# Fitting a minibinder to a helix and an exposed strand edge

The site on this thiamine-binding protein domain-containing protein from Thermotogota posed a mixed chemical problem. The edge of a strand offered backbone hydrogen bonds, while the helix beside it presented nonpolar side chains interspersed with charged ones. A binder had to pair with the strand and cover the nonpolar surface without stranding those charges away from water or a partner.

Target sequence: MAKITCSIKFLPLVASDTATVYALVDEAINIIKNSGLKYLVGPSETTVEGEFEEIVELIKKIGLEMQDDCERFVLQASFDMKREGVTIDEKIRNYR

Starting minibinder, 83 residues: SLLQKRLIKEIYDLIEDALREIYRKWKNGEVEPDIADFTIVQTINTDKLTEKDVEKAREQLQKYVDNAGDPDVKITAEIGLDQ

Co-folded model of the target and the binder:
């Protein structure tokens, strides 16, 4: 069973103060943290590791839940897939 | 509104369907070689979404599915940006 990674970026596009924007970003990150998937929070995106179906369900959950609290946002997902698998630890090792 | 929530869910369902089809092609060897990066999802939650926006998303996602196989393809879906 090959694991893959997905880097997820949630960017609020609202005319709000910085504290409100940060709270929205933290809310989206908390959804990722509560998913049960291995994750790494980066400076501009959060990378998750898991099976494809788990990651797709997480992306939908973020988009559908955040619409209640954020009028306008970008949700970006970038998948990295190899048949032998991809892990967060491998990515960090290769680019350090 | 309830209509807006339904349209947004439809767009996410379309995105999921496209991602699953690309994954199925990749898993079955129809897309070679290994895929490094794909998929950008962009969502705007507004009361201004229409069924035309859903159809635009469907057409855009189908094009990305049809073109899956380029090793550097990034899939971008821009949904609800125009108000």

All structures and binding effects here were computed rather than measured, and may be mistaken.

In the starting model, the binder's first helix lay along the target surface from F52 to D68, and its first strand paired with the backbone of target L75, F79 and M81. Each mutant was made from the best design so far, called the template, and compared with it. All mutations were in the binder.

## A36→I + I44→P

A36, in the binder strand, only grazed target F79 and D80, and I44, in the following loop, lay loosely beside target E71, R72 and F73. Compared with the starting design, the pair was predicted to enhance affinity, and it became the template.

The binder shifted on the target. I36 formed a backbone hydrogen bond with target F79 and nestled against F79 and M81, while P44 rested on target E71 and R72. Binder D34 and D37 gained hydrogen bonds to target M81 and S78, respectively. Better nonpolar cover or a stiffer loop may have helped, but neither mutation was tested alone.

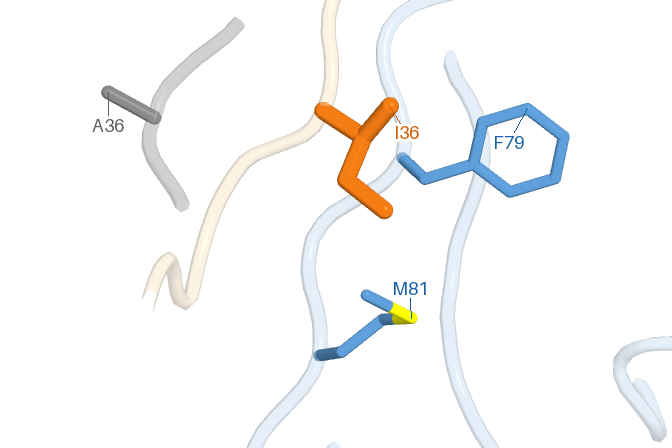
A36→I beside target F79 and M81, with the old binder laid onto the new pose, the old side chain gray, the new one orange and target residues blue. The close-ups each come from a single predicted structure, whose polar contacts are dashed; the text goes by what most predictions agree on, which may be fewer bonds.

## D13→Q + Y23→N

On the binder helix, D13 formed a salt bridge with target K60, and Y23 covered target F52 and M81. The computed call was no difference, so the template stayed.

Q13 hydrogen-bonded to target K60, and N23 kept target F52 but lost M81. A neutral polar partner seemed adequate for the lysine, although the two mutations could have offset each other.

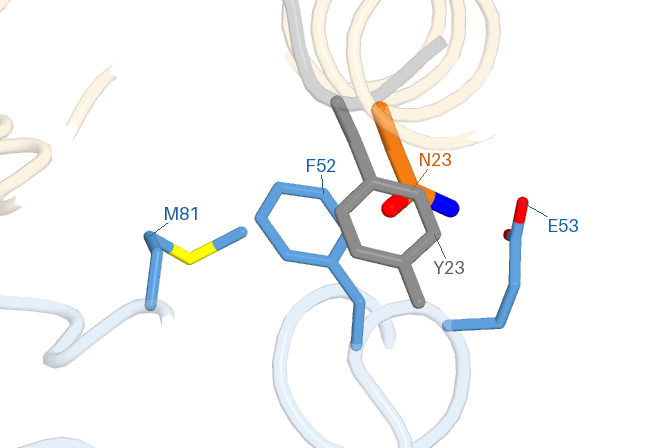
Y23→N with target F52, E53 and M81.

## D37→L

D37, in the strand, hydrogen-bonded to target S78. With leucine there, the modelled interface was plausibly as stable as before, and the mutation was not kept.

L37 leaned on target Q76 and S78, and binder T39 gained a hydrogen bond to target Q76. These contacts may have made up for the lost bond.

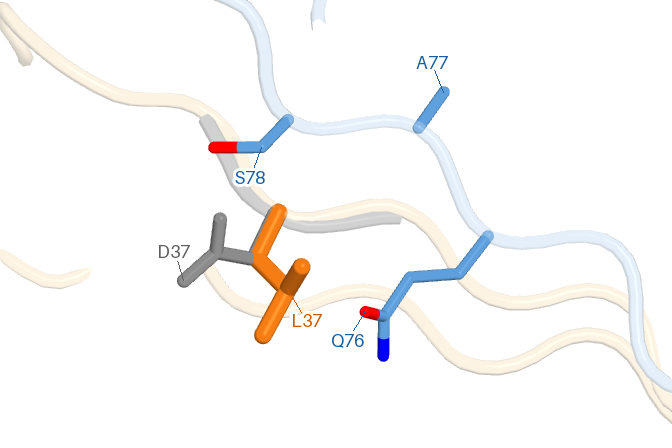
D37→L with target Q76, A77 and S78.

## Q42→G

Q42, at the end of the strand, lay against target Q67 and F73, hydrogen-bonding to the former and pairing backbones with the latter. Glycine was predicted to reduce affinity relative to the template and was set aside.

Only the backbone bond survived at this position. Binder Y12 also lost contact with target K60, and binder I36 no longer pressed against target F79. Removing the side chain probably cost both polar and packing interactions, and may have loosened the strand.

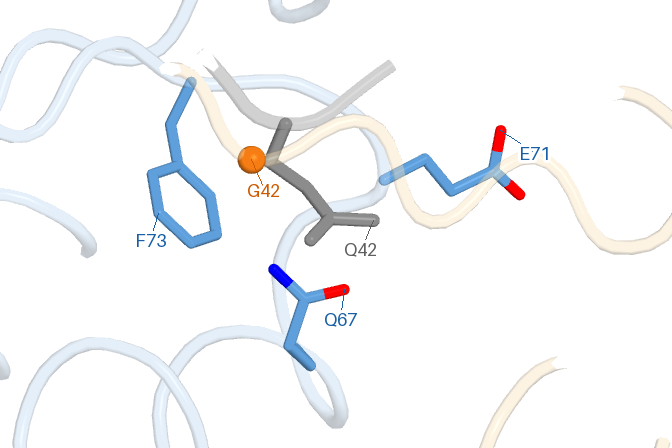
Q42→G with target Q67, E71 and F73.

## L19→K

L19, on the helix, sat among target F52, V56 and F79. The predicted call for lysine was worse, and leucine stayed.

K19 still reached target F52 and V56 but not F79, which now lay against binder F38 in place of I36. The likely penalty was a charge drawn out of water into a nonpolar patch with no acid to pair with it.

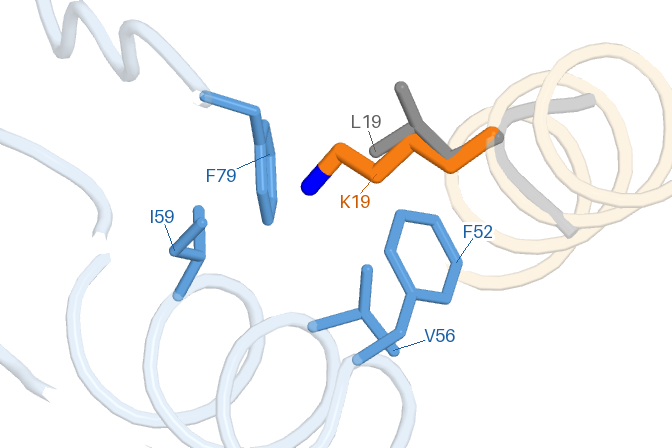
L19→K with target F52, V56, I59 and F79.

## D34→Y + P44→H

These loop positions flanked the binder strand: D34 paired its backbone with target M81, and P44 touched target E71 and R72. After both mutations the computed interface was plausibly just as stable, leaving the template unchanged.

Y34 kept the backbone bond, which needs no particular side chain, and H44 touched only target E71. Neither aspartate nor proline appeared essential here.

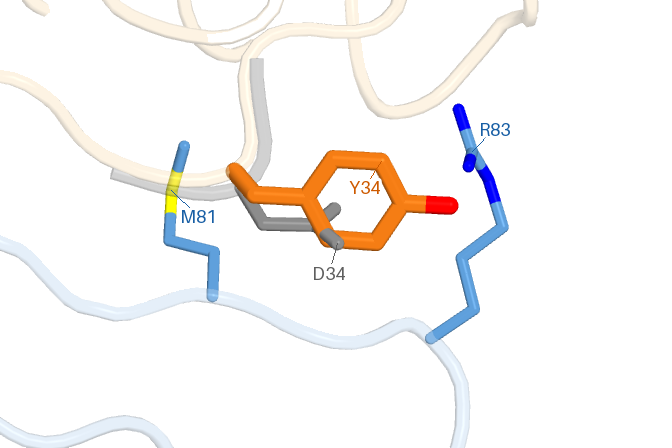
D34→Y with target M81 and R83.

## T43→G

T43, in the loop just past the strand, made only glancing contact with target E71 and R72. Glycine was predicted to enhance affinity over the template and was carried forward.

G43 was equally peripheral, and binder W26 lost its contact with target K82, so the contacts did not explain the gain. Glycine allows backbone angles that threonine resists, which might have eased the turn out of the strand.

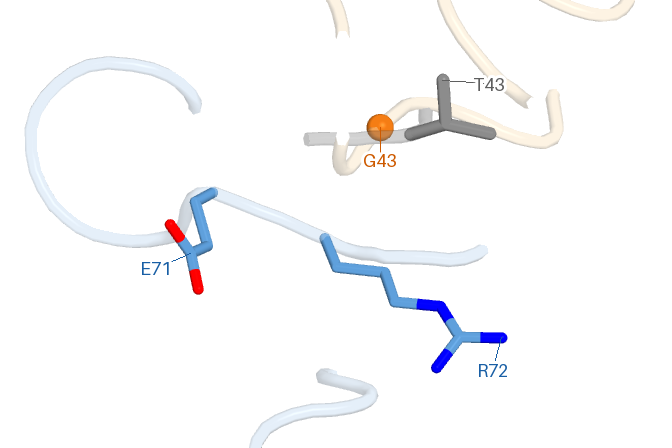
T43→G with target E71 and R72.

## I36→L + I40→Y

In the strand, I36 lay against target F79 and M81, and I40 against target L75, each also making a backbone hydrogen bond. The computed call was worse, and both isoleucines were retained.

The backbone bonds persisted, while L36 additionally reached target F52 and Y40 reached target F73. Broader contact thus brought no predicted benefit. Losing two β-branched residues, which favor strand geometry, may have outweighed it, though the cost could not be assigned to either mutation.

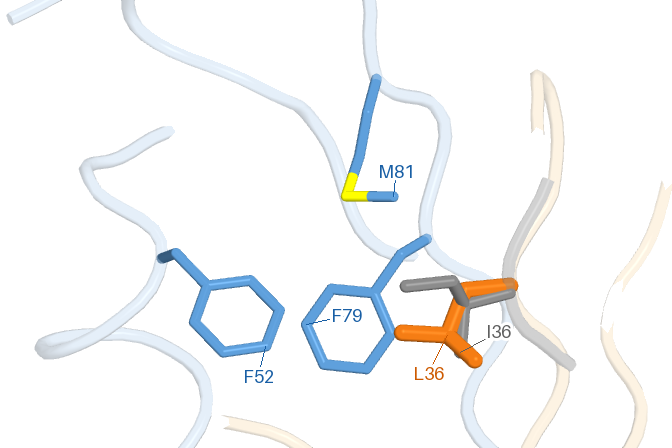
I36→L with target F52, F79 and M81.

## E32→Q + I35→L

E32, in the loop before the strand, brushed target R83, and strand residue I35 skimmed target S78 and F79. The modelled interface was plausibly as stable as before, and the template stood.

Q32 had no lasting contact with the target, while L35 settled against target S78. Both positions probably contributed too little for such conservative changes to register.

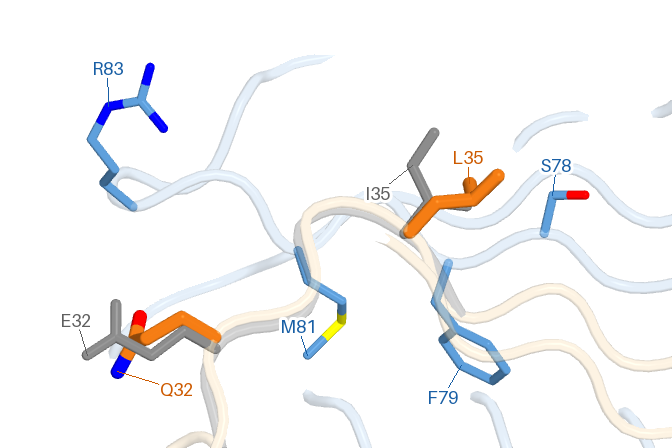
E32→Q + I35→L with target S78, F79, M81 and R83.

## D13→W

D13 still held its salt bridge from the helix to target K60. Compared with the template, tryptophan was predicted to reduce affinity, and it was dropped.

W13 hardly reached the lysine. Together with the tolerated glutamine in the earlier double mutant, this suggested that target K60 needed a hydrogen-bond acceptor, charged or neutral, which the bulky indole did not supply.

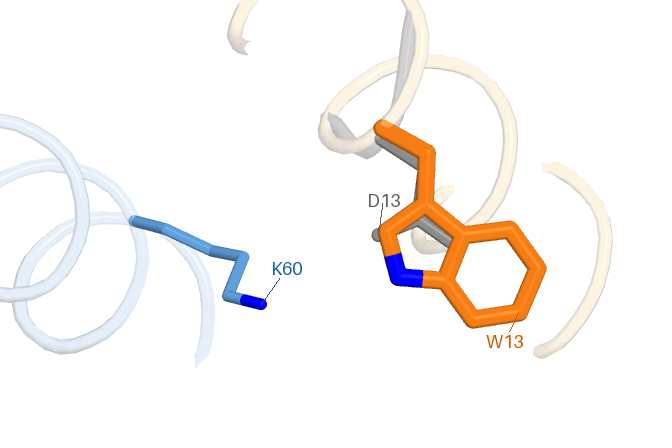
D13→W with target K60.

## Q42→F

Q42 hydrogen-bonded to target Q67 and met target F73 through both packing and backbone pairing. The predicted call for phenylalanine was worse, so glutamine remained.

F42 kept the backbone bond and spread across target Q67, E71 and F73, but the hydrogen bond to Q67 disappeared. Binder K9 and V41 also lost touch with target L64 and V74, respectively. Since a small and a large replacement both fared worse, the amide's hydrogen bond probably mattered more than bulk.

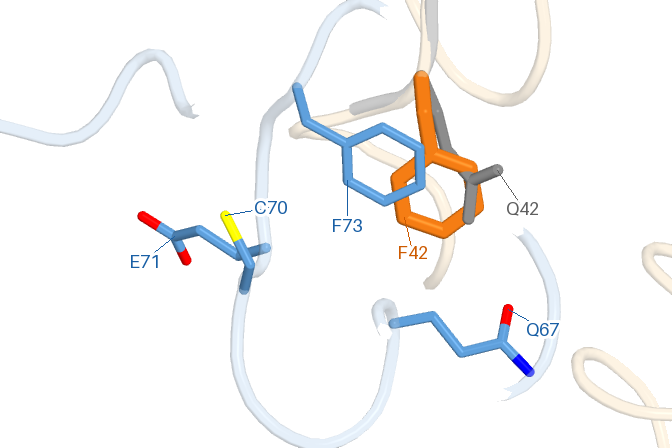
Q42→F with target Q67, C70, E71 and F73.

## D37→N

D37 contributed a hydrogen bond from the strand to target S78. With asparagine, the predicted interface was plausibly no more or less stable, and the template was kept.

N37 made the same bond. Leucine had also been tolerated, so neither the charge nor the bond itself seemed to be required.

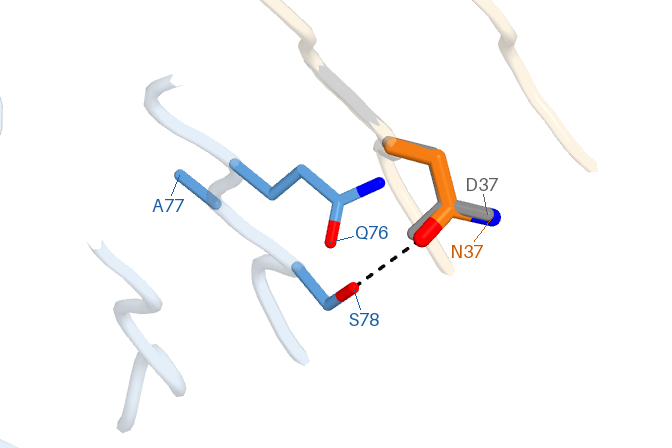
D37→N with target Q76, A77 and S78.

## G29→Q

G29, in the loop after the helix, lay at the fringe of target R83. Glutamine was predicted to preserve affinity and was not adopted.

Q29 engaged the arginine no more closely. The added side chain presumably remained mostly in solvent.

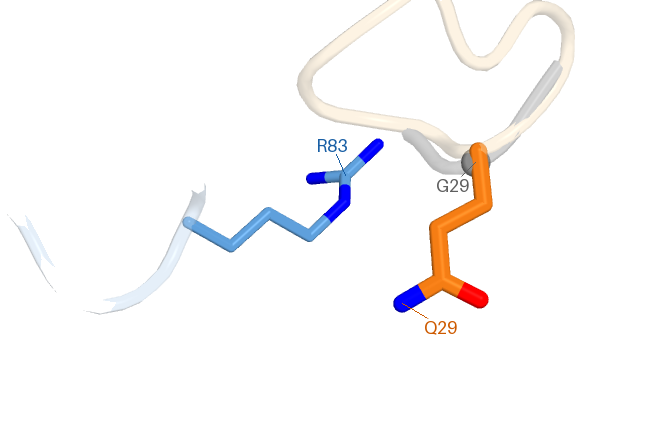
G29→Q with target R83.

## I8→D + W26→M

Early in the helix, I8 rested on target Q67. At its far end, W26 lay against target M81 and R83, hydrogen-bonding to the backbone of M81 and, through its own backbone, to R83. The computed call was worse, and neither mutation was kept.

D8 hydrogen-bonded to target Q67. M26 touched target M81 and K82 but made neither of tryptophan's bonds, and binder L19 moved from target V56 to F79. Either the lost indole or the new aspartate, a poor helix former, could have been responsible.

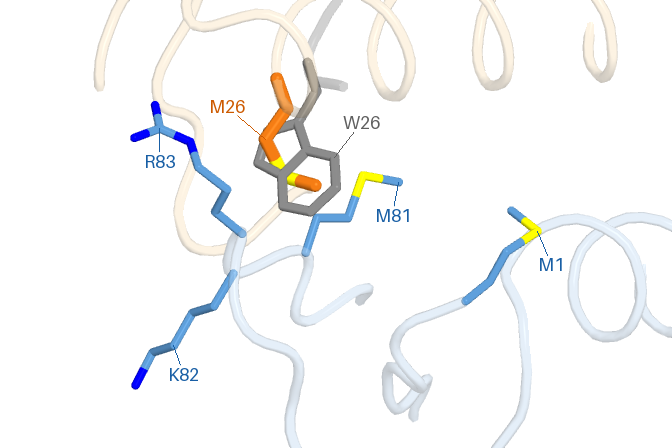
W26→M with target M1, M81, K82 and R83.

## W26→L + V31→E

W26 held target M81 and R83, while V31, in the adjoining loop, only approached R83. The modelled interface after these mutations was plausibly less stable, so the template stayed.

L26 retained just a nonpolar contact with target M81, and E31 found no steady partner despite the arginine nearby. The lost tryptophan interactions seemed the likelier cause, but this pair did not isolate them.

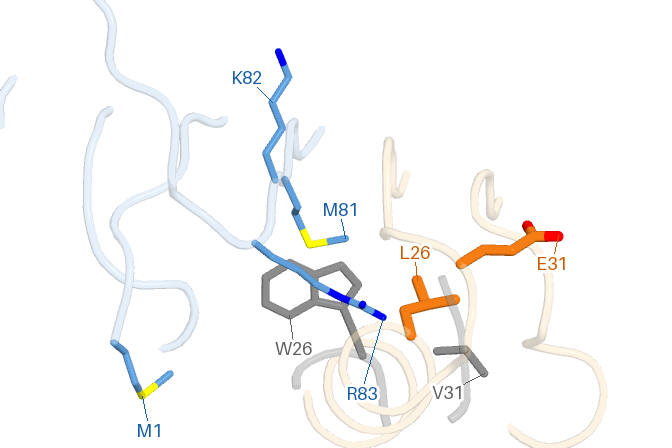
W26→L + V31→E with target M1, M81, K82 and R83.

## W26→Q

Here W26, with its packing and hydrogen bonds to target M81 and R83, was replaced alone. Glutamine was predicted to reduce affinity relative to the template, and tryptophan was retained.

Q26 still touched target M81 and bonded to its backbone, but lost target R83, and binder I36 eased off target F79. That hydrogen bond alone was apparently insufficient. Every replacement at position 26 lost the arginine contact, suggesting that the broad indole served to engage both target residues at once.

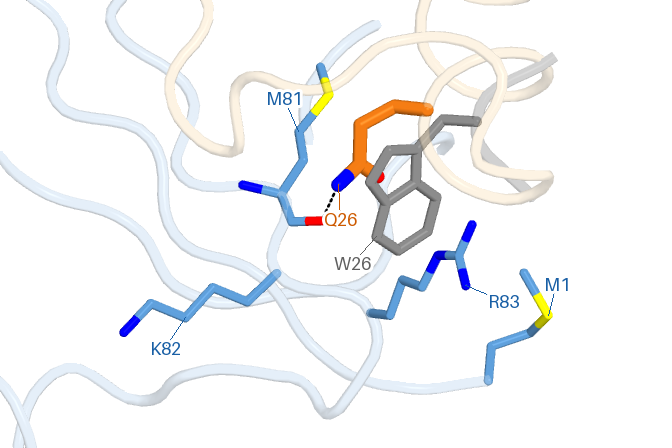
W26→Q with target M1, M81, K82 and R83.

## F38→L

F38, in the middle of the strand, had a backbone hydrogen bond with target A77 as its only steady contact. The predicted call for leucine was better, and this mutant became the template.

L38 made the same bond and nothing new, leaving the gain unexplained by contacts. The smaller side chain may have fitted more easily where the binder's helix and strand met the target.

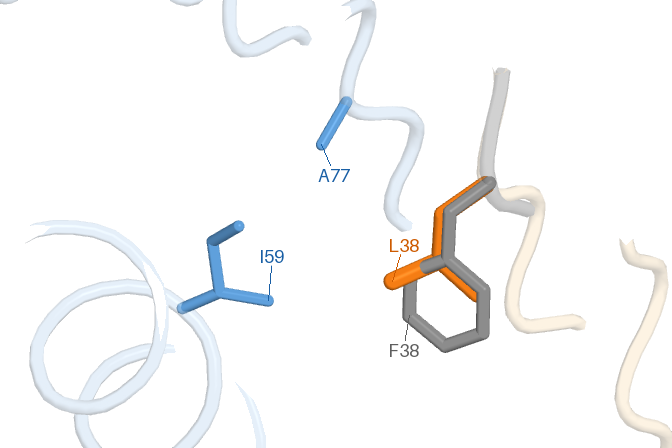
F38→L with target I59 and A77.

## R20→M

R20, on the helix, lay along target E53 and formed a salt bridge with it. The computed interface with methionine was plausibly as stable as before, and arginine stayed.

M20 touched target F52 and E53, and binder I36 also reached target F52. Added nonpolar contact may have balanced the loss of the salt bridge.

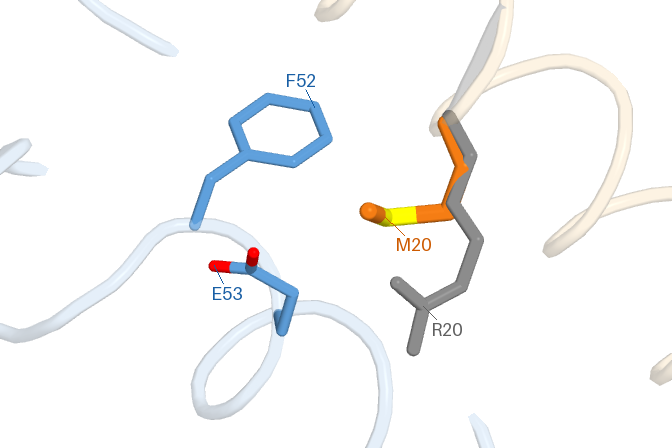
R20→M with target F52 and E53.

## The final design and what this target favored

The best design carried A36→I + F38→L + T43→G + I44→P. It was predicted to bind far better than the start, and its interface was modelled with confidence.

Final sequence: SLLQKRLIKEIYDLIEDALREIYRKWKNGEVEPDIIDLTIVQGPNTDKLTEKDVEKAREQLQKYVDNAGDPDVKITAEIGLDQ

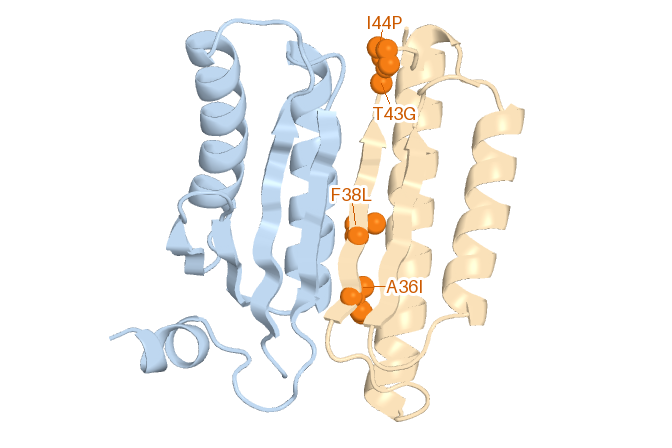
The final complex, with the target pale blue, the binder pale orange and the side chains that differ from the start as orange spheres.

The predictions favored a binder strand paired along the target's strand edge, with binder positions 34, 36, 38, 40 and 42 bonded to the backbones of target M81, F79, A77, L75 and F73, respectively. Side chains still mattered along this stretch. Leucine was preferred to phenylalanine at 38, and glutamine, able to hydrogen-bond to target Q67, was preferred at 42. Isoleucines at 36 and 40 were supported only by paired mutations. Glycine was favored in the loop at 43 but disfavored one residue earlier, in the strand.

On the binder helix, the predictions favored tryptophan at 26 against target M81 and R83, a nonpolar residue at 19 against target F52 and V56, and a hydrogen-bond acceptor at 13 for target K60. Binder K5, Y12 and E16 also contacted the target helix but were never varied. Binder positions 20, 23, 29, 32, 34, 35, 37 and 44 tolerated substitution, several of them only tested in pairs.

The changes to avoid, on these predictions, were a charge in the nonpolar patch at 19, a smaller residue at 26, and an aromatic ring in place of the polar partner at 13 or 42.